# Side-chain substitutions in a minibinder against an SCP2 domain-containing protein

Target sequence: MGSSSFRSPQEFREVIDQIFGLMDGDEMGPQLRDADVPQRFEFEDLDLVVNVRAARPDEDGRYIVWEWTDDVDWEPKVRMEMSSETANKYFQGKENIAMAIARRRIKTGGDIKAALALIPVVKPVYARYVDLVEREYPHLKV

Starting binder sequence: SEEEKEELRRRGRELVAEIRRIVEEMPGHSADFYLELVRELQGAEKEASVEERYEALKLLLEFLRIYKERVERAAQ

The two are predicted to dock like this:
């Protein structure tokens, strides 16, 4: 089970919130909203669950919405389970997503093809994550 | 068995060729990310079995086909 490089589950949430915030911008958000692939992520080593979906028409100024809860009133089309360490490596370009799935470091369910086809859309996130780690969270650098 | 592993290597090379063909058909450099992922898999002999690498290539081809469809729809 190895220890997490994150100092706490709260730190993980802080970092991931910033990543989702970047996705919820004019650069990436429109394609993510249009794709409308509701996803559930579970990070078992930190006992955290986040659910993300396309923004509703009445959620002005938003493209996606995410909630840190395992209790939503809608069904995710895609489920993914991974450790926080796998997530950290992935966002720094140190984890090949196809390999991680094949080796069960990321466990998947549902319409995984729909979700993973969006990876090129969120490509700008990788450089931004590395910059964030180098500037604010150097203990996460891999 | 070694026979099964050699067959998977051959089938893997076929998948790589198909991924390259699809990327070449796409405009500009829109799918170059997938070639980067393929190169990483081809260099992962110490880290992953031939079975794992084959499964990863199958996934990449599936991802690429869906991405291509989306790019083509957006262009029209």
């Amino acid at each position: 089970m190895g220890s997490s490089s994150f100092r706490s589950p709260q730190e993980f949430r802080e970092v991931i919130d910033q990543i989702f915030g970047l996705m919820d911008g004019d650069e990436m958000g429109p394609q993510l909203r249009d794709a409308d692939v509701p996803q559930r992520f579970e990070f078992e080593d930190l006992d955290l669950v986040v659910n993300v979906r396309a923004a509703r028409p009445d959620e002005d100024g938003r493209y996606i919405v995410w909630e840190w809860t395992d209790d939503v009133d809608w069904e995710p089309k895609v489920r993914m389970e991974m450790s926080s360490e796998t997530a950290n490596k992935y966002f720094q370009g140190k984890e090949n997503i196809a390999m991680a799935i094949a080796r069960r470091r990321i466990k998947t369910g549902g319409d995984i093809k729909a979700a993973l086809a969006l990876i090129p859309v969120v490509k700008p996130v990788y450089a931004r994550y590395v910059d964030l780690v180098e500037r604010e969270y150097p203990h996460l650098k891999v | 068995s070694e026979e099964e592993k050699e067959e998977l290597r051959r089938r893997g090379r076929e998948l790589v060729a198909e991924i390259r063909r699809i990327v070449e058909e796409m405009p500009g450099h829109s799918a170059d990310f997938y070639l980067e992922l393929v190169r990483e898999l081809q260099g992962a002999e110490k880290e992953a079995s031939v079975e794992e690498r084959y499964e990863a290539l199958k996934l990449l081809l599936e991802f690429l086909r869906i991405y291509k469809e989306r790019v083509e729809r957006a262009a029209q």

All structures and binding outcomes described here are computed rather than measured.

## 1. L37D

In helix 2 of the binder, L37 makes a backbone hydrogen bond to target N96. With L37D in place, the target is predicted to be engaged far worse than by the starting design. No reliable bound arrangement emerges, so new contacts cannot be assigned. One possible cause is the cost of stripping water from a carboxylate at the interface. The starting sequence remains the working design.

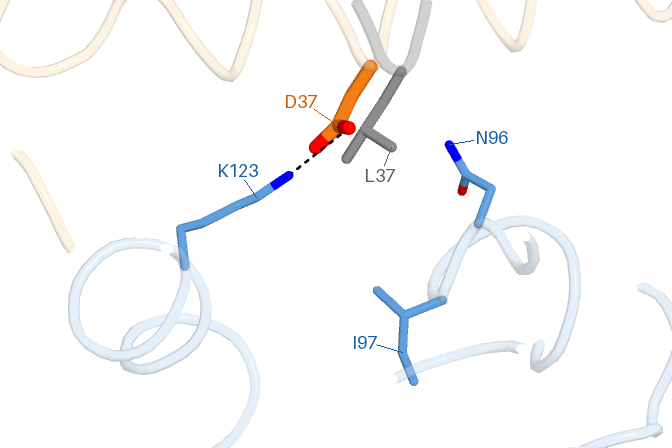
Binder substitution L37D beside target N96, I97 and K123, with the old side chain in gray, the new one in orange and target residues in blue. Each close-up shows one of several predicted models, with close polar atoms joined by dashes; the description keeps to bonds found in a majority of the models.

## 2. L37Y

The same leucine, hydrogen-bonded through the backbone to target N96, now becomes tyrosine. L37Y weakens predicted binding and is set aside. Tyrosine keeps the hydrogen bond and rests against target N96 and I97, but binder L41 loses contact with N96. The ring may fit only at its neighbor's expense.

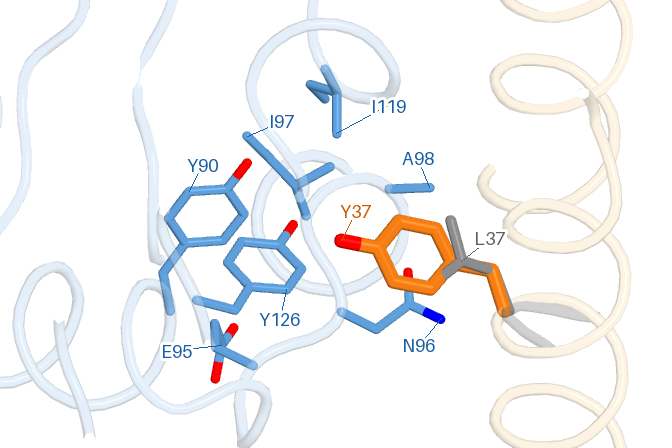
Binder substitution L37Y among target residues including N96, I97 and I119.

## 3. F33Q

Binder F33, also in helix 2, lies against target I119 and Y126. The expected outcome of F33Q is no real change in binding. Glutamine still meets I119, reaches target K123 and forms a hydrogen bond with Y126, while binder Y67 gains contact with target A117. These interactions plausibly offset the lost ring. The working design keeps F33.

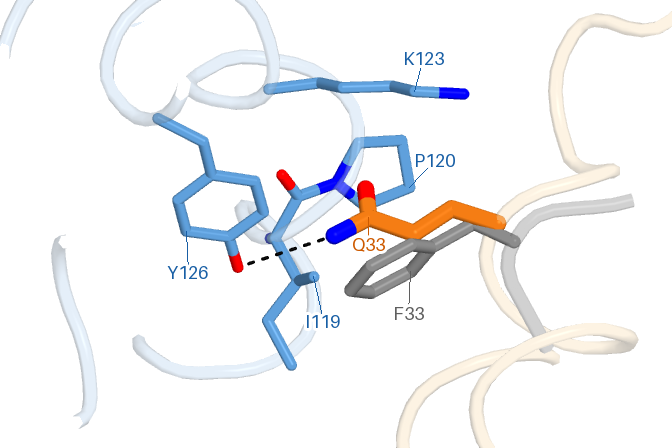
Binder substitution F33Q with target I119, P120, K123 and Y126.

## 4. L60E

L60E places an acid in binder helix 3, where leucine touches target A98. The substitution destabilizes the modelled complex and is dropped. Glutamate still reaches A98, but binder F33 parts from target Y126, and binder L41 from target N96. An alanine methyl group offers nothing to balance a charge, which probably makes leucine the better partner.

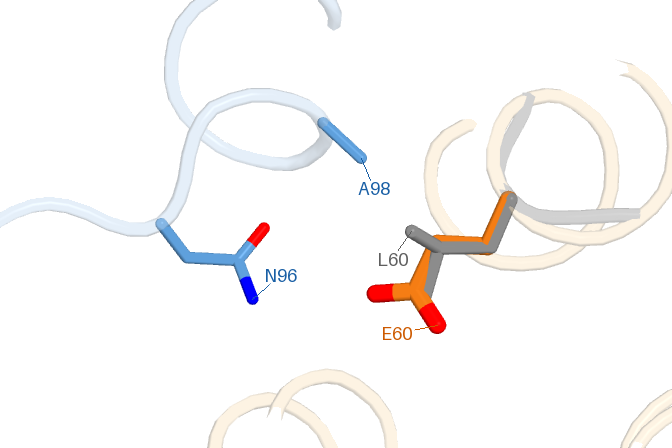
Binder substitution L60E beside target N96 and A98.

## 5. L41V

From helix 2, binder L41 contacts target N96 and M99. L41V is predicted to make the binder hold the target far better. Valine keeps M99 and gives up N96, and M99 now meets binder A56 instead of A48. A shorter nonpolar side chain may let the methionine settle between the binder's helices, although these modest shifts do not fully explain so large a gain. L41V enters the working design.

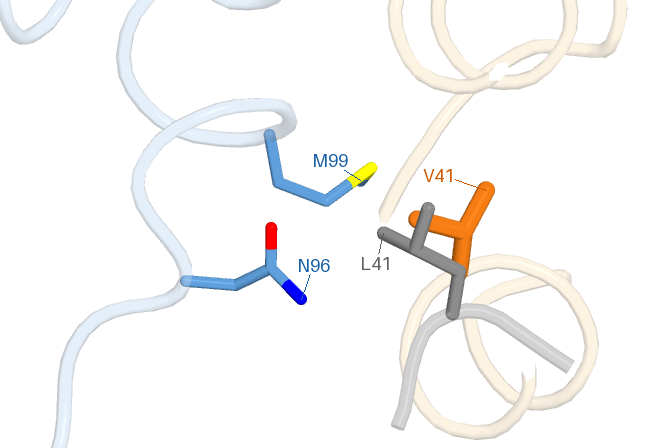
Binder substitution L41V beside target N96 and M99.

## 6. R70L

Binder R70, late in helix 3, leans on target L118. With R70L in place, the target is expected to be engaged about as well as by the working design. Leucine only grazes L118, which suggests that neither this packing nor the positive charge contributes much. R70 stays.

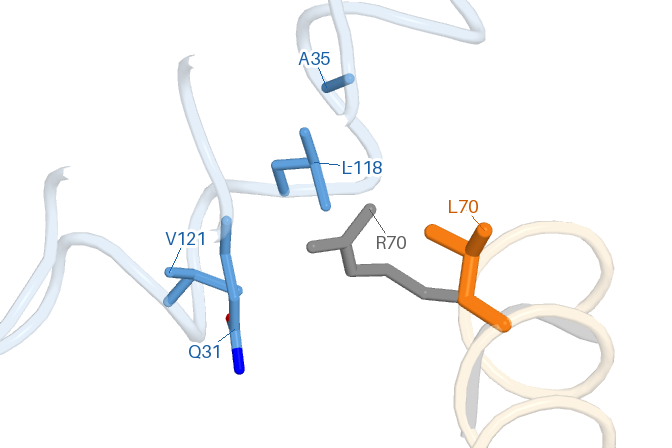
Binder substitution R70L with target Q31, A35, L118 and V121.

## 7. I66A

In helix 3, binder I66 sits against target K113 and A117. I66A strengthens computed binding. Alanine retains only the K113 contact. Binder F63 exchanges K113 for target A98, and binder E62 loses a salt bridge to K113. Removing bulk may allow helix 3 to seat more comfortably, enough to outweigh the lost ion pair. The working design becomes L41V/I66A.

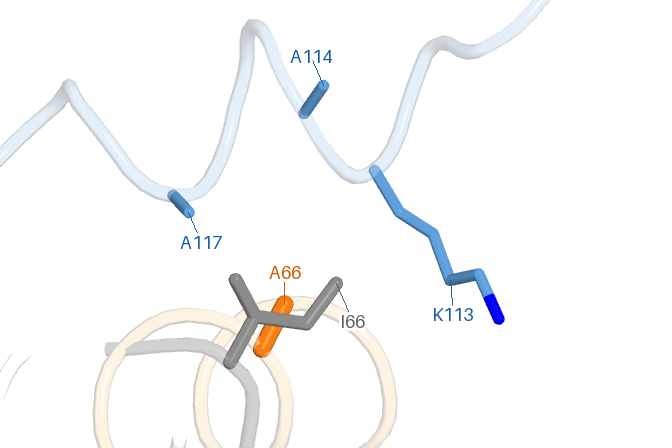
Binder substitution I66A beside target K113, A114 and A117.

## 8. V41N

Binder V41, which touches target M99, is exchanged for a polar residue of similar size. The predicted outcome of V41N is a loss of binding. Asparagine still meets M99, as binder R53 now does, but binder F33 leaves target K123 and Y126, and binder L59 leaves target A98. Taken with the leucine result, this implies that position 41 needs to be both compact and nonpolar. Valine is retained.

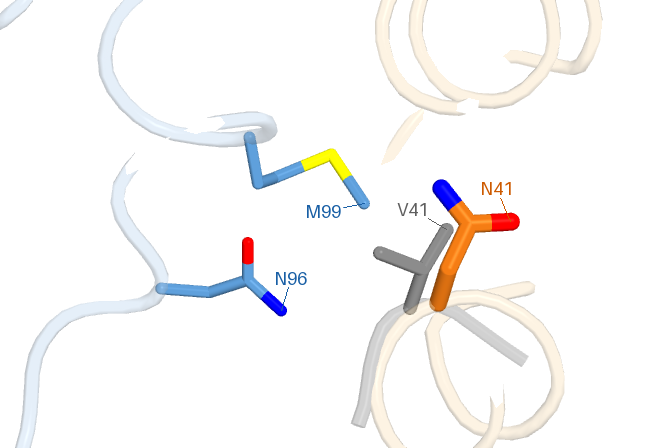
Binder substitution V41N beside target N96 and M99.

## 9. F63M

The ring of binder F63, in helix 3, contacts target A98 and L116. F63M leaves the predicted stability of the complex essentially unchanged. Methionine holds L116 but not A98, and binder F33 loses target Y126. Aromatic character therefore seems dispensable at position 63. The substitution is not carried forward.

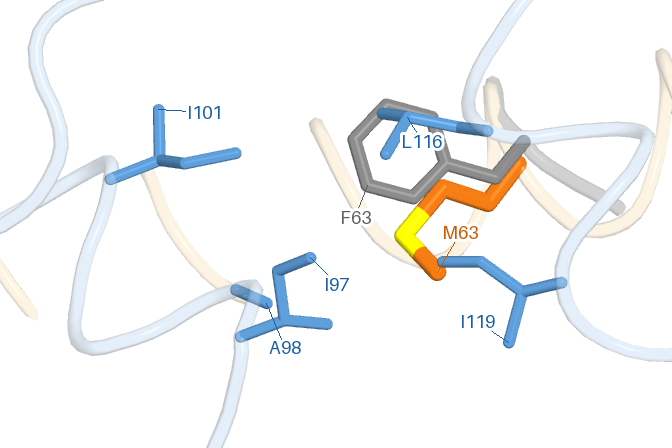
Binder substitution F63M among target residues including A98, I101 and L116.

## 10. A48F

Binder A48 lies in the loop between helices 2 and 3, touching target M99. A48F is predicted to make the design bind worse, so alanine stays. Phenylalanine reaches target M99 and R103, and binder A44 also gains M99. However, binder E52 no longer packs against R103, nor binder F63 against target A98. The ring probably crowds a region that already fits.

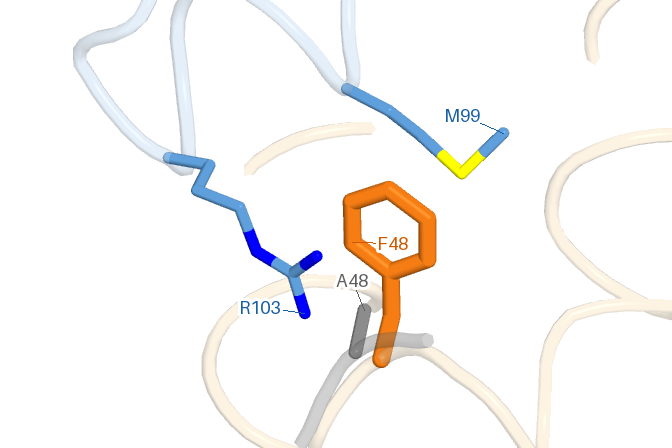
Binder substitution A48F beside target M99 and R103.

## 11. L37D

In the L41V/I66A working design, binder L37 still has its backbone hydrogen bond to target N96. With L37D in place, the modelled binder engages the target less well. This time a bound arrangement is available: aspartate preserves the hydrogen bond and lies against N96, while binder F33 loses target Y126. Because the bond survives, the penalty more likely comes from replacing a nonpolar side chain with a charged one. Leucine is kept.

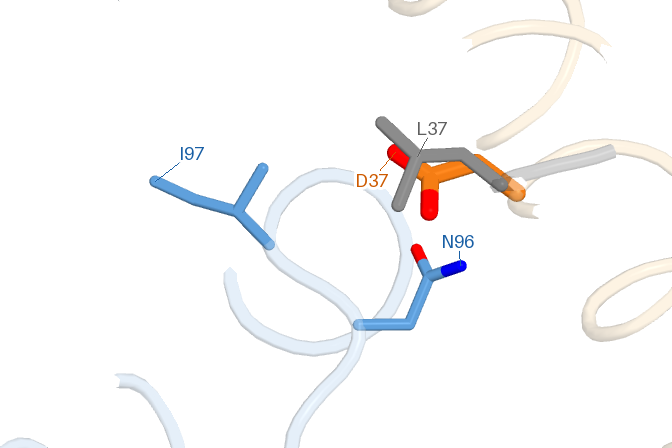
Binder substitution L37D beside target N96 and I97.

## 12. R70V

In the working design, binder R70 forms a hydrogen bond with target Q31 and rests on target L118. R70V leaves predicted binding much as it is. Valine gives up both interactions and merely brushes target A117. The hydrogen bond may be worth little because water can satisfy the same polar groups. The working design is unchanged.

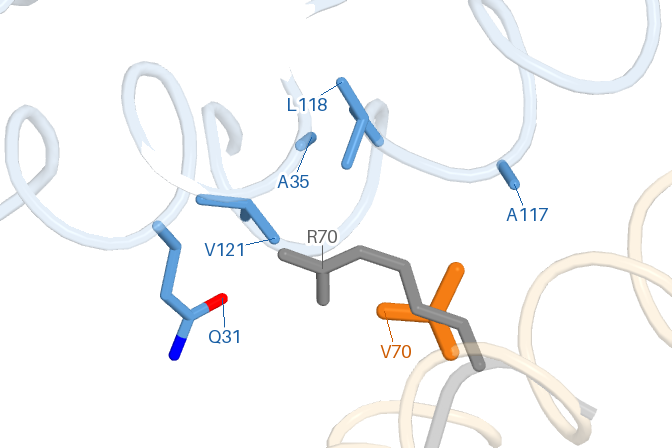
Binder substitution R70V among target residues including Q31, A117 and L118.

## 13. F63G

F63G removes the whole binder side chain that lies against target A98 and L116. The computed outcome is a gain in binding. Glycine makes only glancing contact with target K113, L116 and A117, and binder R70 leaves target L118. The new interactions appear on helix 2, where binder Y34 forms a hydrogen bond to the backbone of L116, and both Y34 and L37 meet target I119.

Since methionine, itself fairly large, was neutral here, the likely benefit is space: with no side chain at position 63, helix 2 may approach the target more closely. That appears to outweigh the usual cost of glycine in a helix. The working design becomes L41V/F63G/I66A.

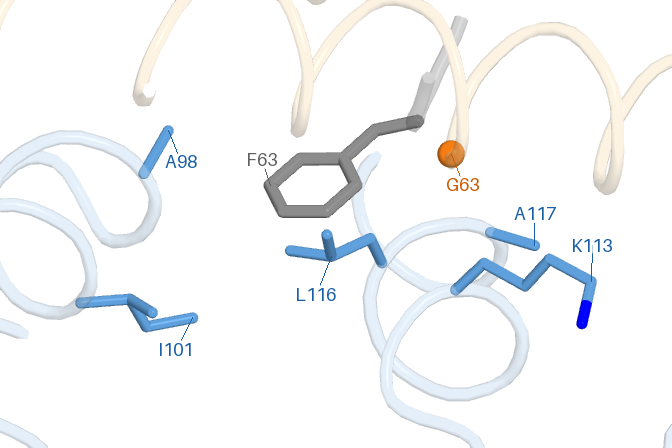
Binder substitution F63G with target A98, I101, K113, L116 and A117.

## 14. R70L

Binder R70 now lies against target A35. In this setting, R70L leaves the modelled complex about as stable as before. Leucine takes over the A35 contact, while binder A48 loses target M99. A small nonpolar partner is presumably served equally by leucine or by the aliphatic stem of arginine. R70 again stays.

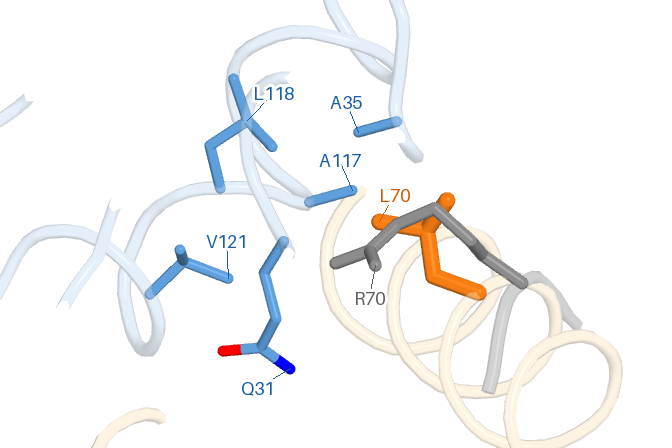
Binder substitution R70L among target residues including Q31, A35 and L118.

## 15. A48W

A48W puts tryptophan in the binder loop, where alanine touches target M99. The substitution is expected to make the design bind worse and is not kept. The indole contacts target M99 and R103 with no losses elsewhere, so the contacts alone do not explain the result. Together with phenylalanine, it suggests that this loop position accommodates large rings poorly.

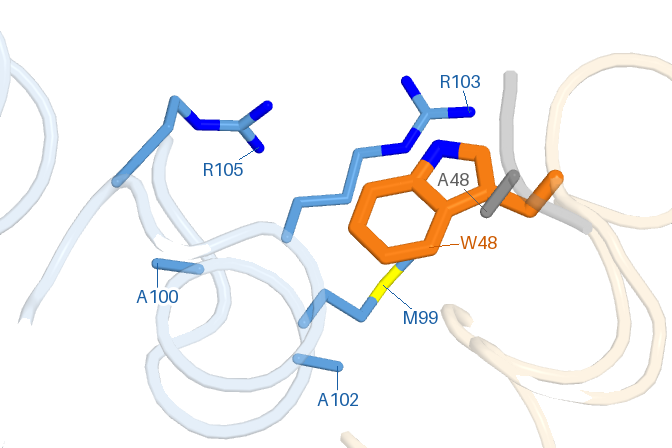
Binder substitution A48W among target residues including M99, A102 and R103.

## 16. S30Y

Binder S30, early in helix 2, scarcely reaches target P120. With S30Y in place, predicted engagement of the target is about equal to that of the working design. Tyrosine lies against target P120 and K123, but contact at what is probably the rim of the interface may only repay the cost of immobilizing the ring. Serine remains.

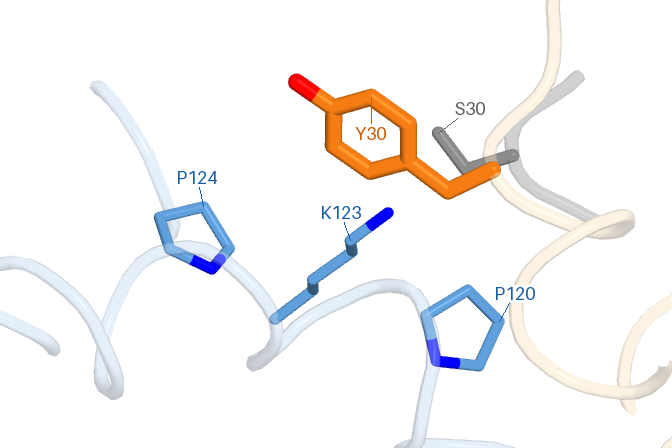
Binder substitution S30Y beside target P120, K123 and P124.

## 17. Y67M

From helix 3, binder Y67 covers target A117 and P120. Y67M has no appreciable effect on computed binding. Methionine keeps both contacts, and binder Y34 gains a hydrogen bond to the backbone of A117. This patch seems to ask for nonpolar surface, whether from a ring or a flexible chain. The working design retains tyrosine.

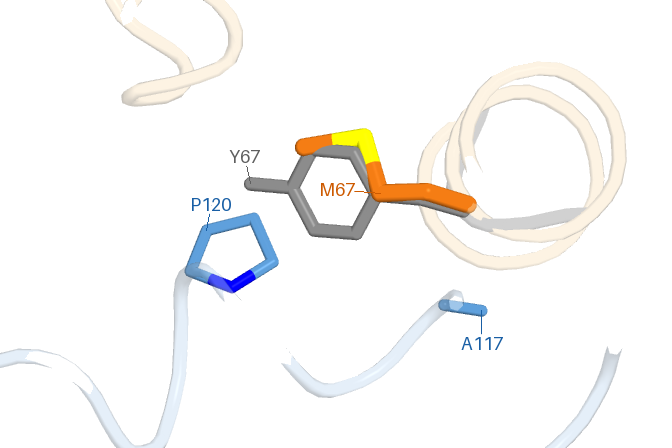
Binder substitution Y67M beside target A117 and P120.

## The final design

The best design overall carries L41V/F63G/I66A. It is predicted to bind far better than the starting design, and its interface is modelled with confidence.

Final binder sequence: SEEEKEELRRRGRELVAEIRRIVEEMPGHSADFYLELVREVQGAEKEASVEERYEALKLLLEGLRAYKERVERAAQ

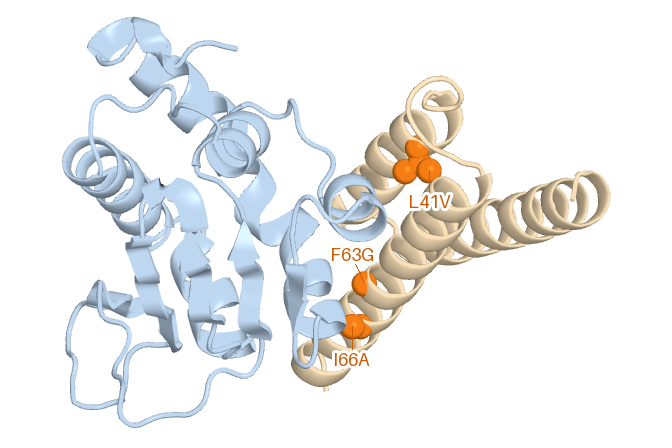
The whole final complex, with the target in pale blue, the binder in pale orange and the side chains that differ from the start as orange spheres.

## What the target wants from a binder

The predictions favor a largely nonpolar binder face with little bulk at selected positions: valine at 41 against target M99, glycine at 63 near target L116, and alanine at 66 against target K113. In the loop, alanine at 48 suits M99 better than either aromatic residue tried.

Larger binder side chains supply the surrounding contacts. Leucine is preferred over the alternatives tried at 37, beside target N96 and I119, and at 60, against target A98. Binder positions 33 and 67 also make contact, but accept glutamine and methionine respectively, while 30 and 70 appear indifferent to the substitutions made.

The final model also has binder L59 against target A98, I101 and L116, hydrogen bonds from binder Y34 and E40 to target L116 and N96, and salt bridges from binder E36 and E52 to target K123 and R103. These binder positions are not varied, so their individual worth is unknown.

The predictions argue against acids at binder positions 37 and 60, asparagine at 41, and aromatic rings at 37 and 48. On this surface they favor making room for existing side chains over adding contact with larger ones.